# Fitting a helical minibinder to cysteine dioxygenase

The site on this cysteine dioxygenase from Alistipes is largely a face of β-strands, mixing aromatic and aliphatic side chains with a few polar ones. The chemical problem is to cover that uneven, oily surface with helices without crowding it or stranding polar groups. All structures and outcomes here come from computation, and none has been measured in an experiment.

Target sequence: MFRRSRGLRGFLLRPAGDEHPLTAFDDYSATAYRRTYLGRSPETGWEAIVMSWQEGNRTSIHAHPQFAGYHFADGTFRLEIFEPAAGGAARLTESAVVEGPCAFFAVGAPGRFDNHIHRITCLSDTGHSLHVYSDDALRGEVYREE

Starting binder: MGNVSEKTAQLFIELDAIAINSPEFKEAEDYAEKTMKEKGFSEEEKKQIKFLLKVVKYYHDNVQKRR

The predicted pose of the binder on its target:
Amino acid sequence: MFRRSRGLRGFLLRPAGDEHPLTAFDDYSATAYRRTYLGRSPETGWEAIVMSWQEGNRTSIHAHPQFAGYHFADGTFRLEIFEPAAGGAARLTESAVVEGPCAFFAVGAPGRFDNHIHRITCLSDTGHSLHVYSDDALRGEVYREE
Amino acid sequence: MGNVSEKTAQLFIELDAIAINSPEFKEAEDYAEKTMKEKGFSEEEKKQIKFLLKVVKYYHDNVQKRR
């Protein structure tokens, strides 16, 4: 579990012996991760996405709307946490390798898209995660590494 | 959109875990209802939780029906 940094909180989950339900999302991308859009609430603007990963799939260094929640069903991932730096860059402050099942969330400042800067890399053959955001995650700011 | 509280974020994570670990999705619904009453969730927070329950129900139901 990560130490809390910029509001990120983690939980260890133990499904009882059965294959995790998210493993059914088995359409993968060779060059990036696969997003399966579950939907968006017209009433609140929240959205949910399942991501299907293969080894080496890696996100940009990017930020989020106020709430970001992650459920890593299976797989092994490198989670990297950043803080903003000069000139549109971000500086790595924390890195950990985690293995699903586990979950994390962060609650940042309302009305902003620069919360909880991170990068996720899949290290296992496959992996699956649920992502829930309080607004359009694609509006999240993107950074270069310092 | 509305502000997101720590209690709403915490409840979501708990509902996700219940939905994954329980064969009966109603357990997640009952826990949400009890928690929202006991902790005094606002109407906006209830709408947020309503969406989250639909999300976890959707994949819970689809995975349970896979085989």
């Amino acid at each position: 579990m990560f130490r809390r940094s910029r509001g990120l909180r983690g939980f260890l989950l133990r499904p009882a012996g059965d294959e995790h339900p998210l493993t059914a999302f088995d359409d993968y991308s060779a060059t990036a991760y696969r997003r399966t859009y579950l939907g968006r609430s017209p009433e609140t603007g929240w959205e949910a996405i399942v991501m299907s990963w293969q080894e080496g799939n890696r996100t940009s260094i990017h930020a989020h709307p106020q709430f970001a929640g992650y459920h890593f069903a299976d797989g092994t991932f490198r989670l990297e946490i950043f803080e903003p730096a000069a000139g549109g860059a971000a500086r790595l402050t924390e890195s950990a390798v985690v293995e699903g099942p586990c979950a994390f969330f962060a609650v940042g400042a309302p009305g902003r898209f620069d919360n909880h800067i991170h990068r996720i890399t899949c290290l296992s053959d496959t992996g699956h995660s649920l992502h829930v955001y309080s607004d359009d995650a694609l509006r999240g700011e993107v950074y270069r590494e310092e | 959109m509305g502000n997101v509280s720590e209690k709403t974020a915490q409840l979501f994570i708990e509902l996700d875990a219940i939905a994954i670990n329980s064969p009966e999705f109603k357990e997640a619904e009952d826990y949400a209802e009890k928690t929202m009453k006991e902790k005094g969730f606002s109407e906006e927070e209830k709408k947020q939780i309503k969406f989250l329950l639909k999300v976890v129900k959707y994949y819970h139901d689809n995975v349970q029906k896979r085989r």

The 67-residue binder meets the target through its N-terminal loop and helices 1 and 3. Each mutant is made from, and compared with, the best design so far, called the parent.

## L52Y and R66H

Binder L52 rests against target W46 and V132, and binder R66 against target A24. Is a mutant with L52Y and R66H at least as good as the parent?

Prediction: No, it falls far short, with no reliable placement on the target. Tyrosine may be too bulky for the space beside target W46, though R66H could contribute.

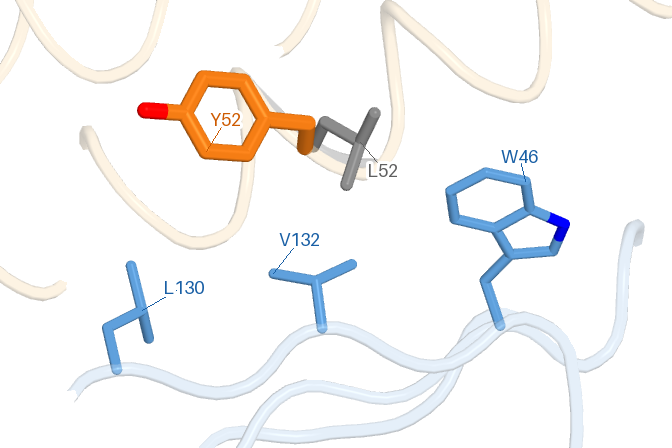
L52Y near target W46, L130 and V132, with the old side chain gray, the new one orange and target residues blue. The close-ups each come from a single predicted structure, whose polar contacts are dashed; the description keeps to bonds found in a majority of the models.

## E6L and D16T

Binder E6 forms a salt bridge with target R9, and binder D16 hydrogen-bonds to target H71. Do E6L and D16T make the binder stick better?

Prediction: No, modelled binding stays roughly where it was, and the parent is kept. Binder L6 lies against target R9 and V107, T16 only grazes target H71, and F12 gains target G69. New nonpolar contact may offset the lost polar bonds.

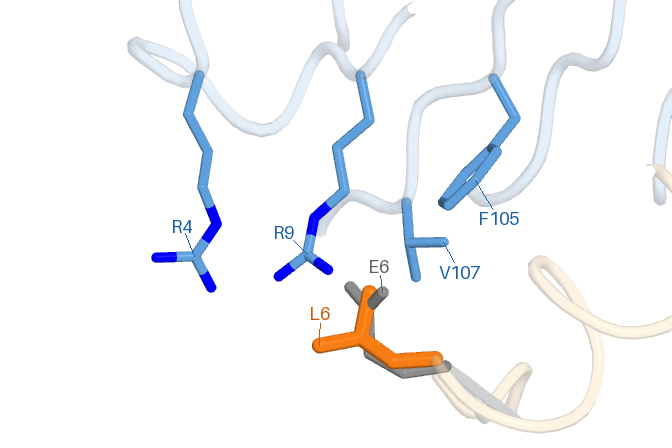
E6L beside target R4, R9, F105 and V107.

## Q48Y and L52M

Binder Q48 and L52 both touch target W46, and L52 also reaches target V132. How do Q48Y and L52M alter the interaction?

Prediction: It is greatly diminished, and no dependable complex emerges. The surface around target W46 may not accommodate an added ring or a longer chain, but the two effects cannot be separated.

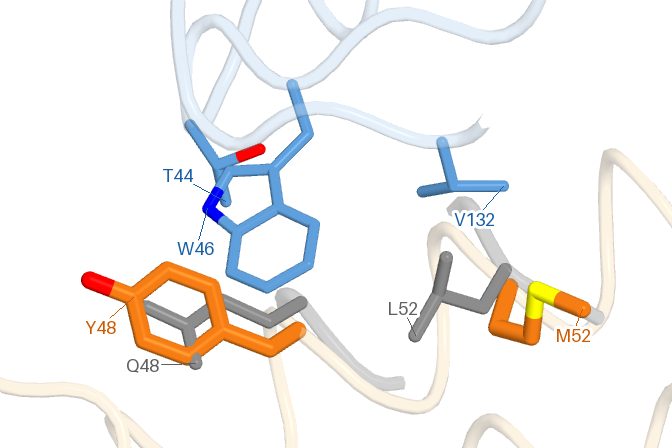
Q48Y and L52M near target T44, W46 and V132.

## N3F and E6M

Binder N3 hydrogen-bonds to target Q66, while binder E6 pairs with target R9. Does a mutant with N3F and E6M come up to the parent's standard?

Prediction: Yes, it about matches the parent, without displacing it. Binder F3 merely brushes target Q66, while M6 contacts target R9, F105 and V107. Again, a nonpolar residue at position 6 seems able to stand in for the salt bridge.

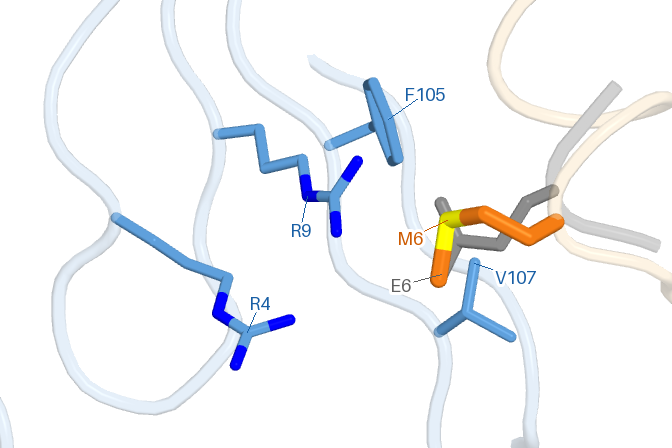
E6M beside target R4, R9, F105 and V107.

## V4A and F51M

Binder V4 nestles against target W46, Q66 and F67, with a backbone hydrogen bond to Q66. Binder F51 covers target G39, R40, S41, W46, E47 and A48. Do V4A and F51M improve the grip?

Prediction: No, expected binding is much worse, and the binder's position is uncertain. Both replacements plausibly give up nonpolar surface around target W46.

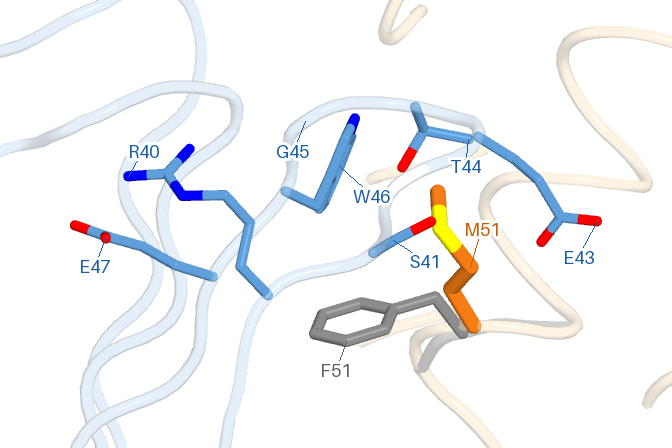
F51M laid onto the parent's pose, with target R40, S41, W46 and E47.

## V4F and A9K

Binder V4 sits among target W46, Q66 and F67, and binder A9 against target F67 and F105. What do V4F and A9K do to the interaction?

Prediction: It is sharply diminished, leaving no credible binding mode. Both side chains grow beside target F67, so crowding is likely, and lysine also brings charge to an aromatic patch.

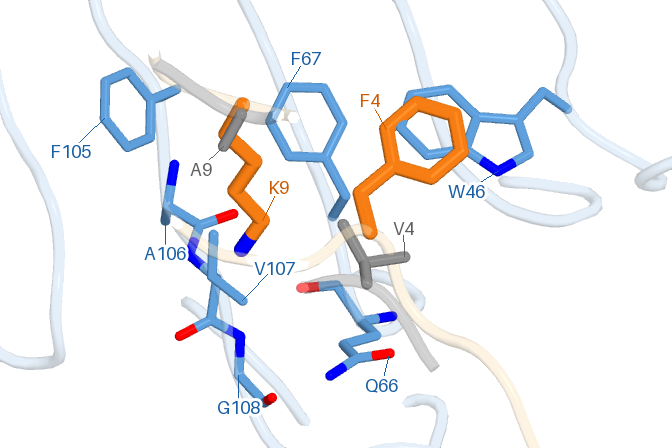
V4F and A9K laid onto the parent's pose, near target W46, Q66, F67 and F105.

## F51L and R66F

Binder F51 spans the target strands around S41 and W46, and binder R66 touches target A24. Can a mutant with F51L and R66F equal the parent?

Prediction: No, it falls short. Binder F66 finds target F25, T36 and L38, but L51 only skims target T44. The binder shifts, and its V4 loses target Q66 and F67. Leucine probably cannot reproduce the ring's broad, flat contact.

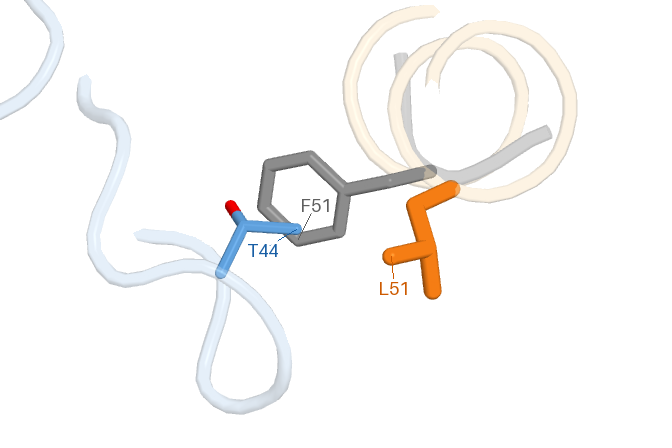
F51L near target T44, with the old binder laid onto the new pose.

## Q48W and Y59F

Binder Q48 leans on target W46, and binder Y59 on target L22 and L130. Do Q48W and Y59F tighten binding?

Prediction: No, computed binding is far worse, with no trustworthy docked arrangement. This echoes the mutant containing Q48Y and suggests that position 48 lacks room for a ring, although losing the tyrosine hydroxyl may also matter.

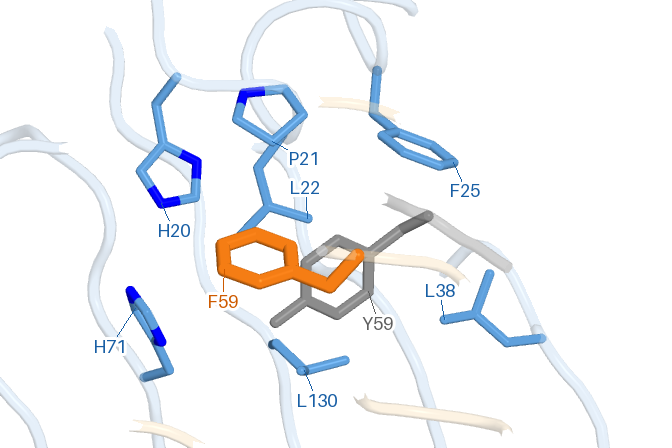
Y59F among target P21, L22, F25, H71 and L130.

## Q10G and F51K

Binder Q10 lies just within reach of target R9, F11 and F105, while binder F51 covers the strands around target W46. How do Q10G and F51K change the interaction?

Prediction: It is diminished. Binder K51 meets only target T44, and G10 lightly touches target S5 and F105. The binder moves, gaining a salt bridge from its E6 to target R3 but loosening its V4 contacts. Lysine seems a poor substitute for the ring, and glycine may weaken helix 1.

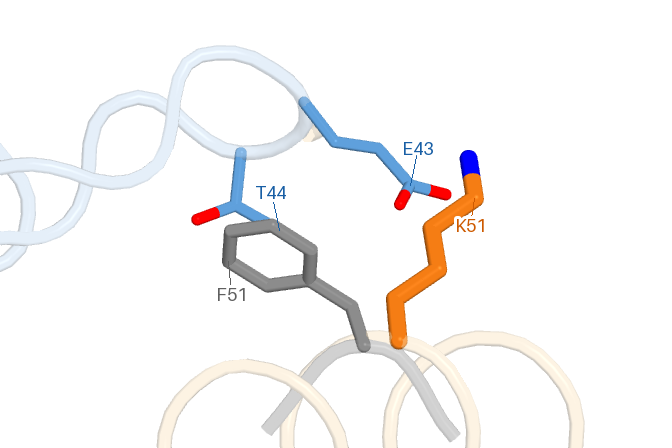
F51K near target E43 and T44, with the old binder laid onto the new pose.

## I20L and F51V

Binder I20 contacts target H20 and P21, and binder F51 lies across target S41, W46 and their neighbours. Does a mutant with I20L and F51V hold its own against the parent?

Prediction: No, it falls well behind. In a shifted pose, binder L20 reaches target H20, L22 and H71, while V51 touches only target T44. Every mutant lacking F51 has fared worse, which points to the ring, though each carries another replacement.

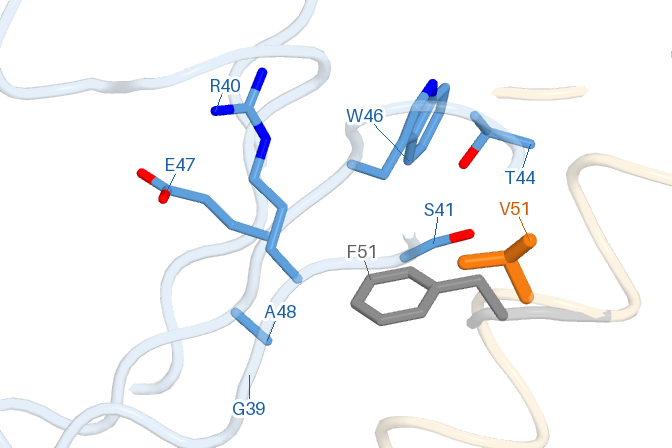
F51V with target S41, T44, W46 and A48.

## Q10R and L52N

Binder Q10 makes glancing contact with target R9, F11 and F105, and binder L52 sits against target W46 and V132. Do Q10R and L52N help the binder stick?

Prediction: No, modelled binding is much worse. Binder R10 comes close to the like-charged target R9, N52 hardly reaches target V132, and the hydrogen bond from binder D16 to target H71 disappears. Repulsion and poorer nonpolar packing probably both contribute.

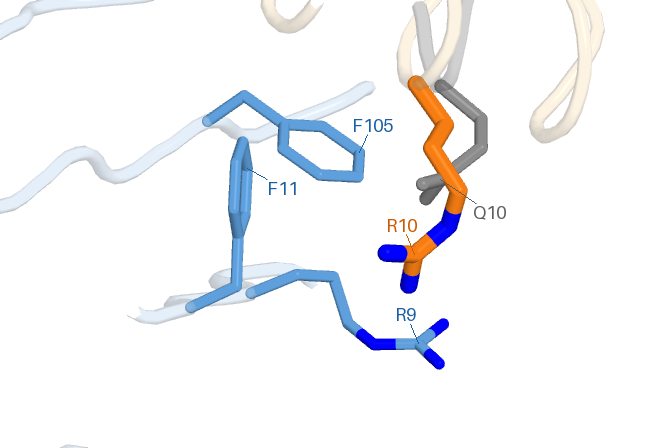
Q10R beside target R9, F11 and F105.

## E6L and I20M

Binder E6 is salt-bridged to target R9, and binder I20 touches target H20 and P21. What effect do E6L and I20M have on the interaction?

Prediction: It is enhanced, and this mutant becomes the parent. Binder L6 meets target V107, M20 reaches target H20 and H71, and F12 gains target G69. Flexible methionine may suit the histidines better than branched isoleucine. Alternatively, E6L may bring a benefit that D16T earlier masked.

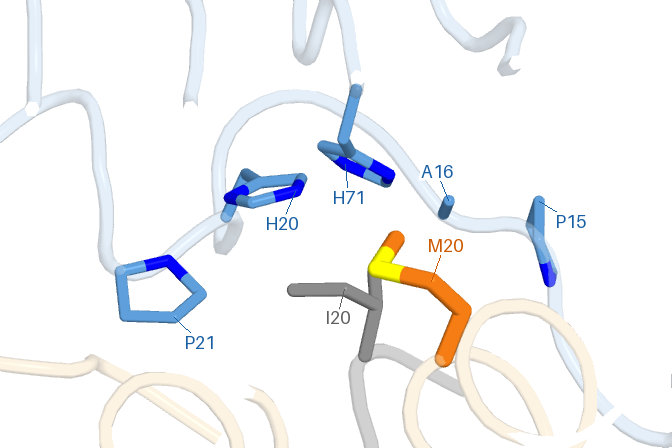
I20M among target A16, H20, P21 and H71.

## A9L and M20I

Binder A9 faces target F67 and F105, and binder M20 contacts target H20 and H71. Is a mutant with A9L and M20I as good as the new parent?

Prediction: No, it is far inferior, and no convincing complex forms. The starting design docks with I20, so A9L is the stronger suspect. Like lysine, leucine may be too large to fit against the target's phenylalanines.

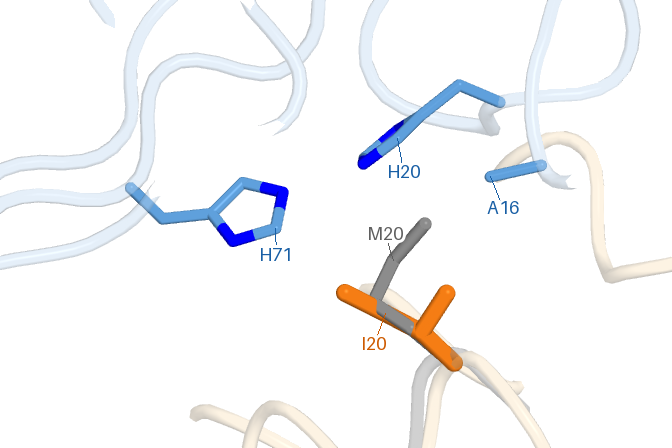
M20I laid onto the parent's pose, with target A16, H20 and H71.

## Y59W and N62E

In this parent, binder Y59 touches target P21 and L130, and binder N62 scarcely reaches target P21. Do Y59W and N62E strengthen binding?

Prediction: Yes, computed binding improves, and both replacements carry forward in a new parent. Binder W59 settles among target F25, V50, H71, A73, H128, S129 and L130, and E62 rests against target F25. Binder M20 leaves the histidines. The larger indole probably fills a hollow that tyrosine leaves partly empty, though N62E may share the credit.

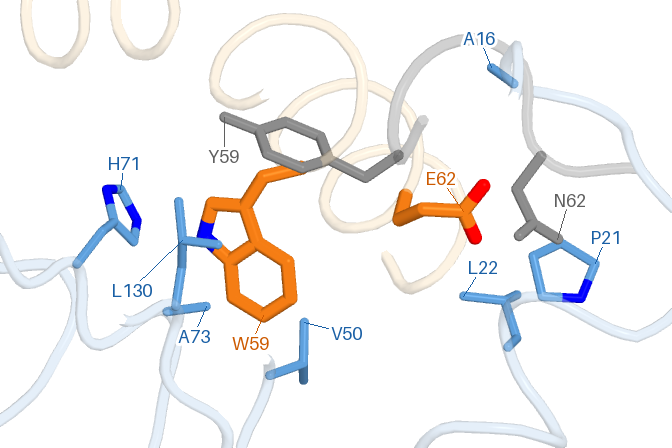
Y59W and N62E with target L22, V50, H71, A73 and L130.

## I13V and D16T

Binder I13 lies along target A103, F104 and F105, and binder D16 hydrogen-bonds to target H71. How do I13V and D16T affect the interaction?

Prediction: It is greatly diminished. Binder V13 keeps the same neighbours, but T16 loses the hydrogen bond, the pose shifts, and W59 parts from target H71 and H128. D16T was tolerated alongside E6L, so the shorter residue 13, or the combination in this parent, may be responsible.

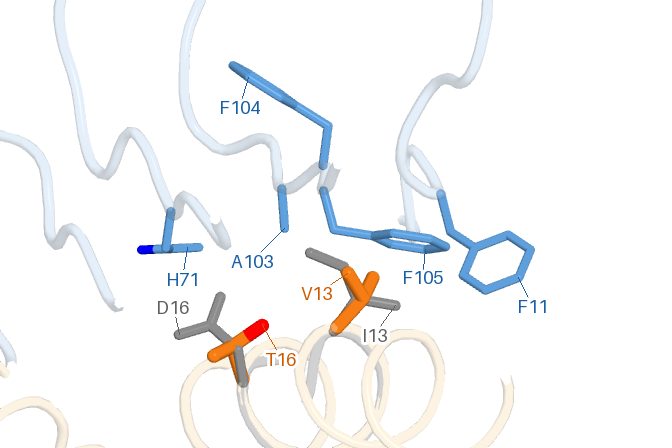
I13V and D16T near target H71, A103, F104 and F105, with the old binder laid onto the new pose.

## V55M and Y58V

Binder V55 contacts target A48 and L130, and binder Y58 contacts target F25 and L38. Does a mutant with V55M and Y58V reach the parent's level?

Prediction: No, it misses by a wide margin. As the binder shifts, its M55 trades target L130 for L38, and its V58 lacks the contact with target F25. Methionine may be too long here and valine too short.

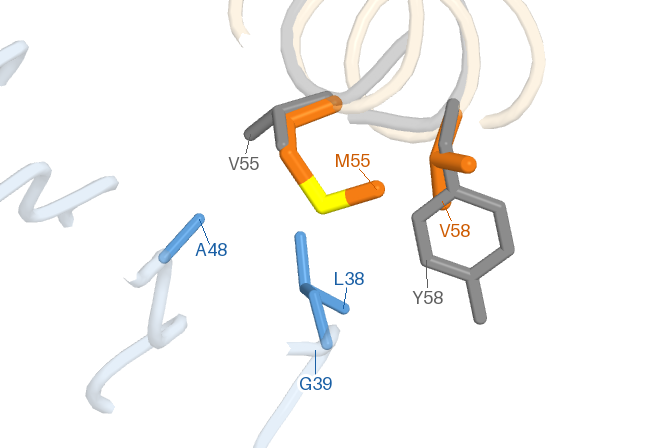
V55M and Y58V near target L38, G39 and A48, with the old binder laid onto the new pose.

## I13V and K39L

Binder I13 touches target A103, F104 and F105, whereas binder K39, in helix 2, has no lasting target contact. Do I13V and K39L give a firmer hold?

Prediction: No, expected binding is far worse. Binder V13 retains only target F105, L39 stays off the interface, and W59 loses target V50 and H128. With both I13V mutants faring badly, isoleucine's extra carbon likely helps seat the binder, though K39L could act indirectly.

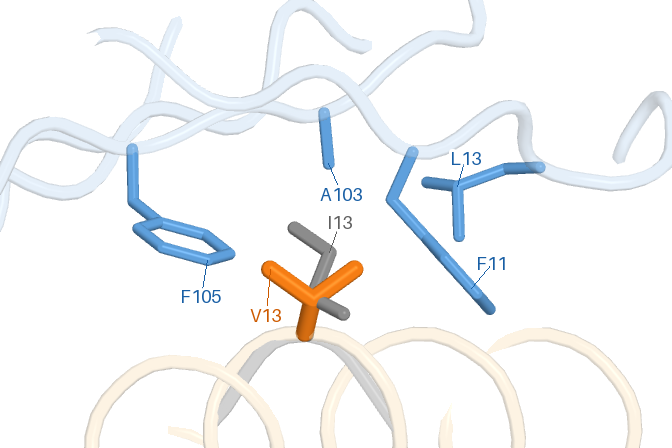
I13V near target F11, L13, A103 and F105, with the old binder laid onto the new pose.

## N3Q and K54A

Binder N3 hydrogen-bonds to target Q66, and binder K54 has no persistent partner on the target. How do N3Q and K54A alter the interaction?

Prediction: It is strongly diminished. Binder Q3 touches target P110 instead of Q66, A54 stays clear of the target, and W59 loses target V50 and A73. The N3F mutant gives up the same hydrogen bond with little net effect, so the contacts do not readily explain this drop.

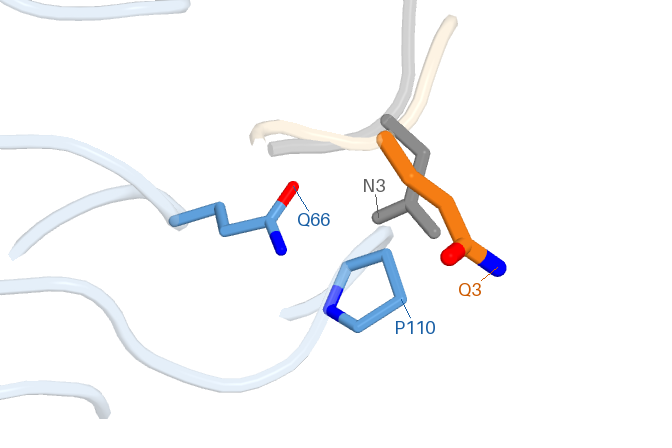
N3Q beside target Q66 and P110.

## What this target wants from a binder

The best design carries E6L, I20M, Y59W and N62E, and is predicted to bind far better than the starting one.

Final binder: MGNVSLKTAQLFIELDAIAMNSPEFKEAEDYAEKTMKEKGFSEEEKKQIKFLLKVVKYWHDEVQKRR

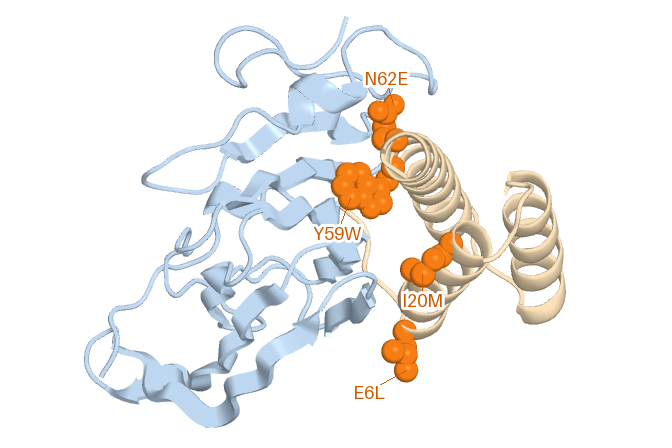
The final complex, with the target pale blue, the binder pale orange and the side chains that differ from the start as orange spheres.

Because replacements came in pairs, preferences at single positions remain inferences. On binder helix 3, the predictions favor large aromatic side chains: F51 across the strands at target W46, Y58 against target F25 and L38, and W59 in the hollow by target V50, H71 and L130. Between them, they favor keeping the modestly sized Q48, L52 and V55.

At the binder's N-terminal end, they favor V4 and a small A9 against target F67, with the full length of I13 along target A103 to F105. Position 6 accepts a nonpolar side chain, and the final L6 touches target F105. Binder M20 ends up beside target P101 and E62 beside target F25. The best design also keeps hydrogen bonds from binder N3 to target Q66 and from binder D16 to target H71, though neither appears essential in every setting, and binder R66 forms a salt bridge with target D26.

The predictions argue against bulk at binder positions 4, 9 and 48, against swapping out L52 or the ring of F51, against shortening I13, and against a positive charge at position 10 next to target R9.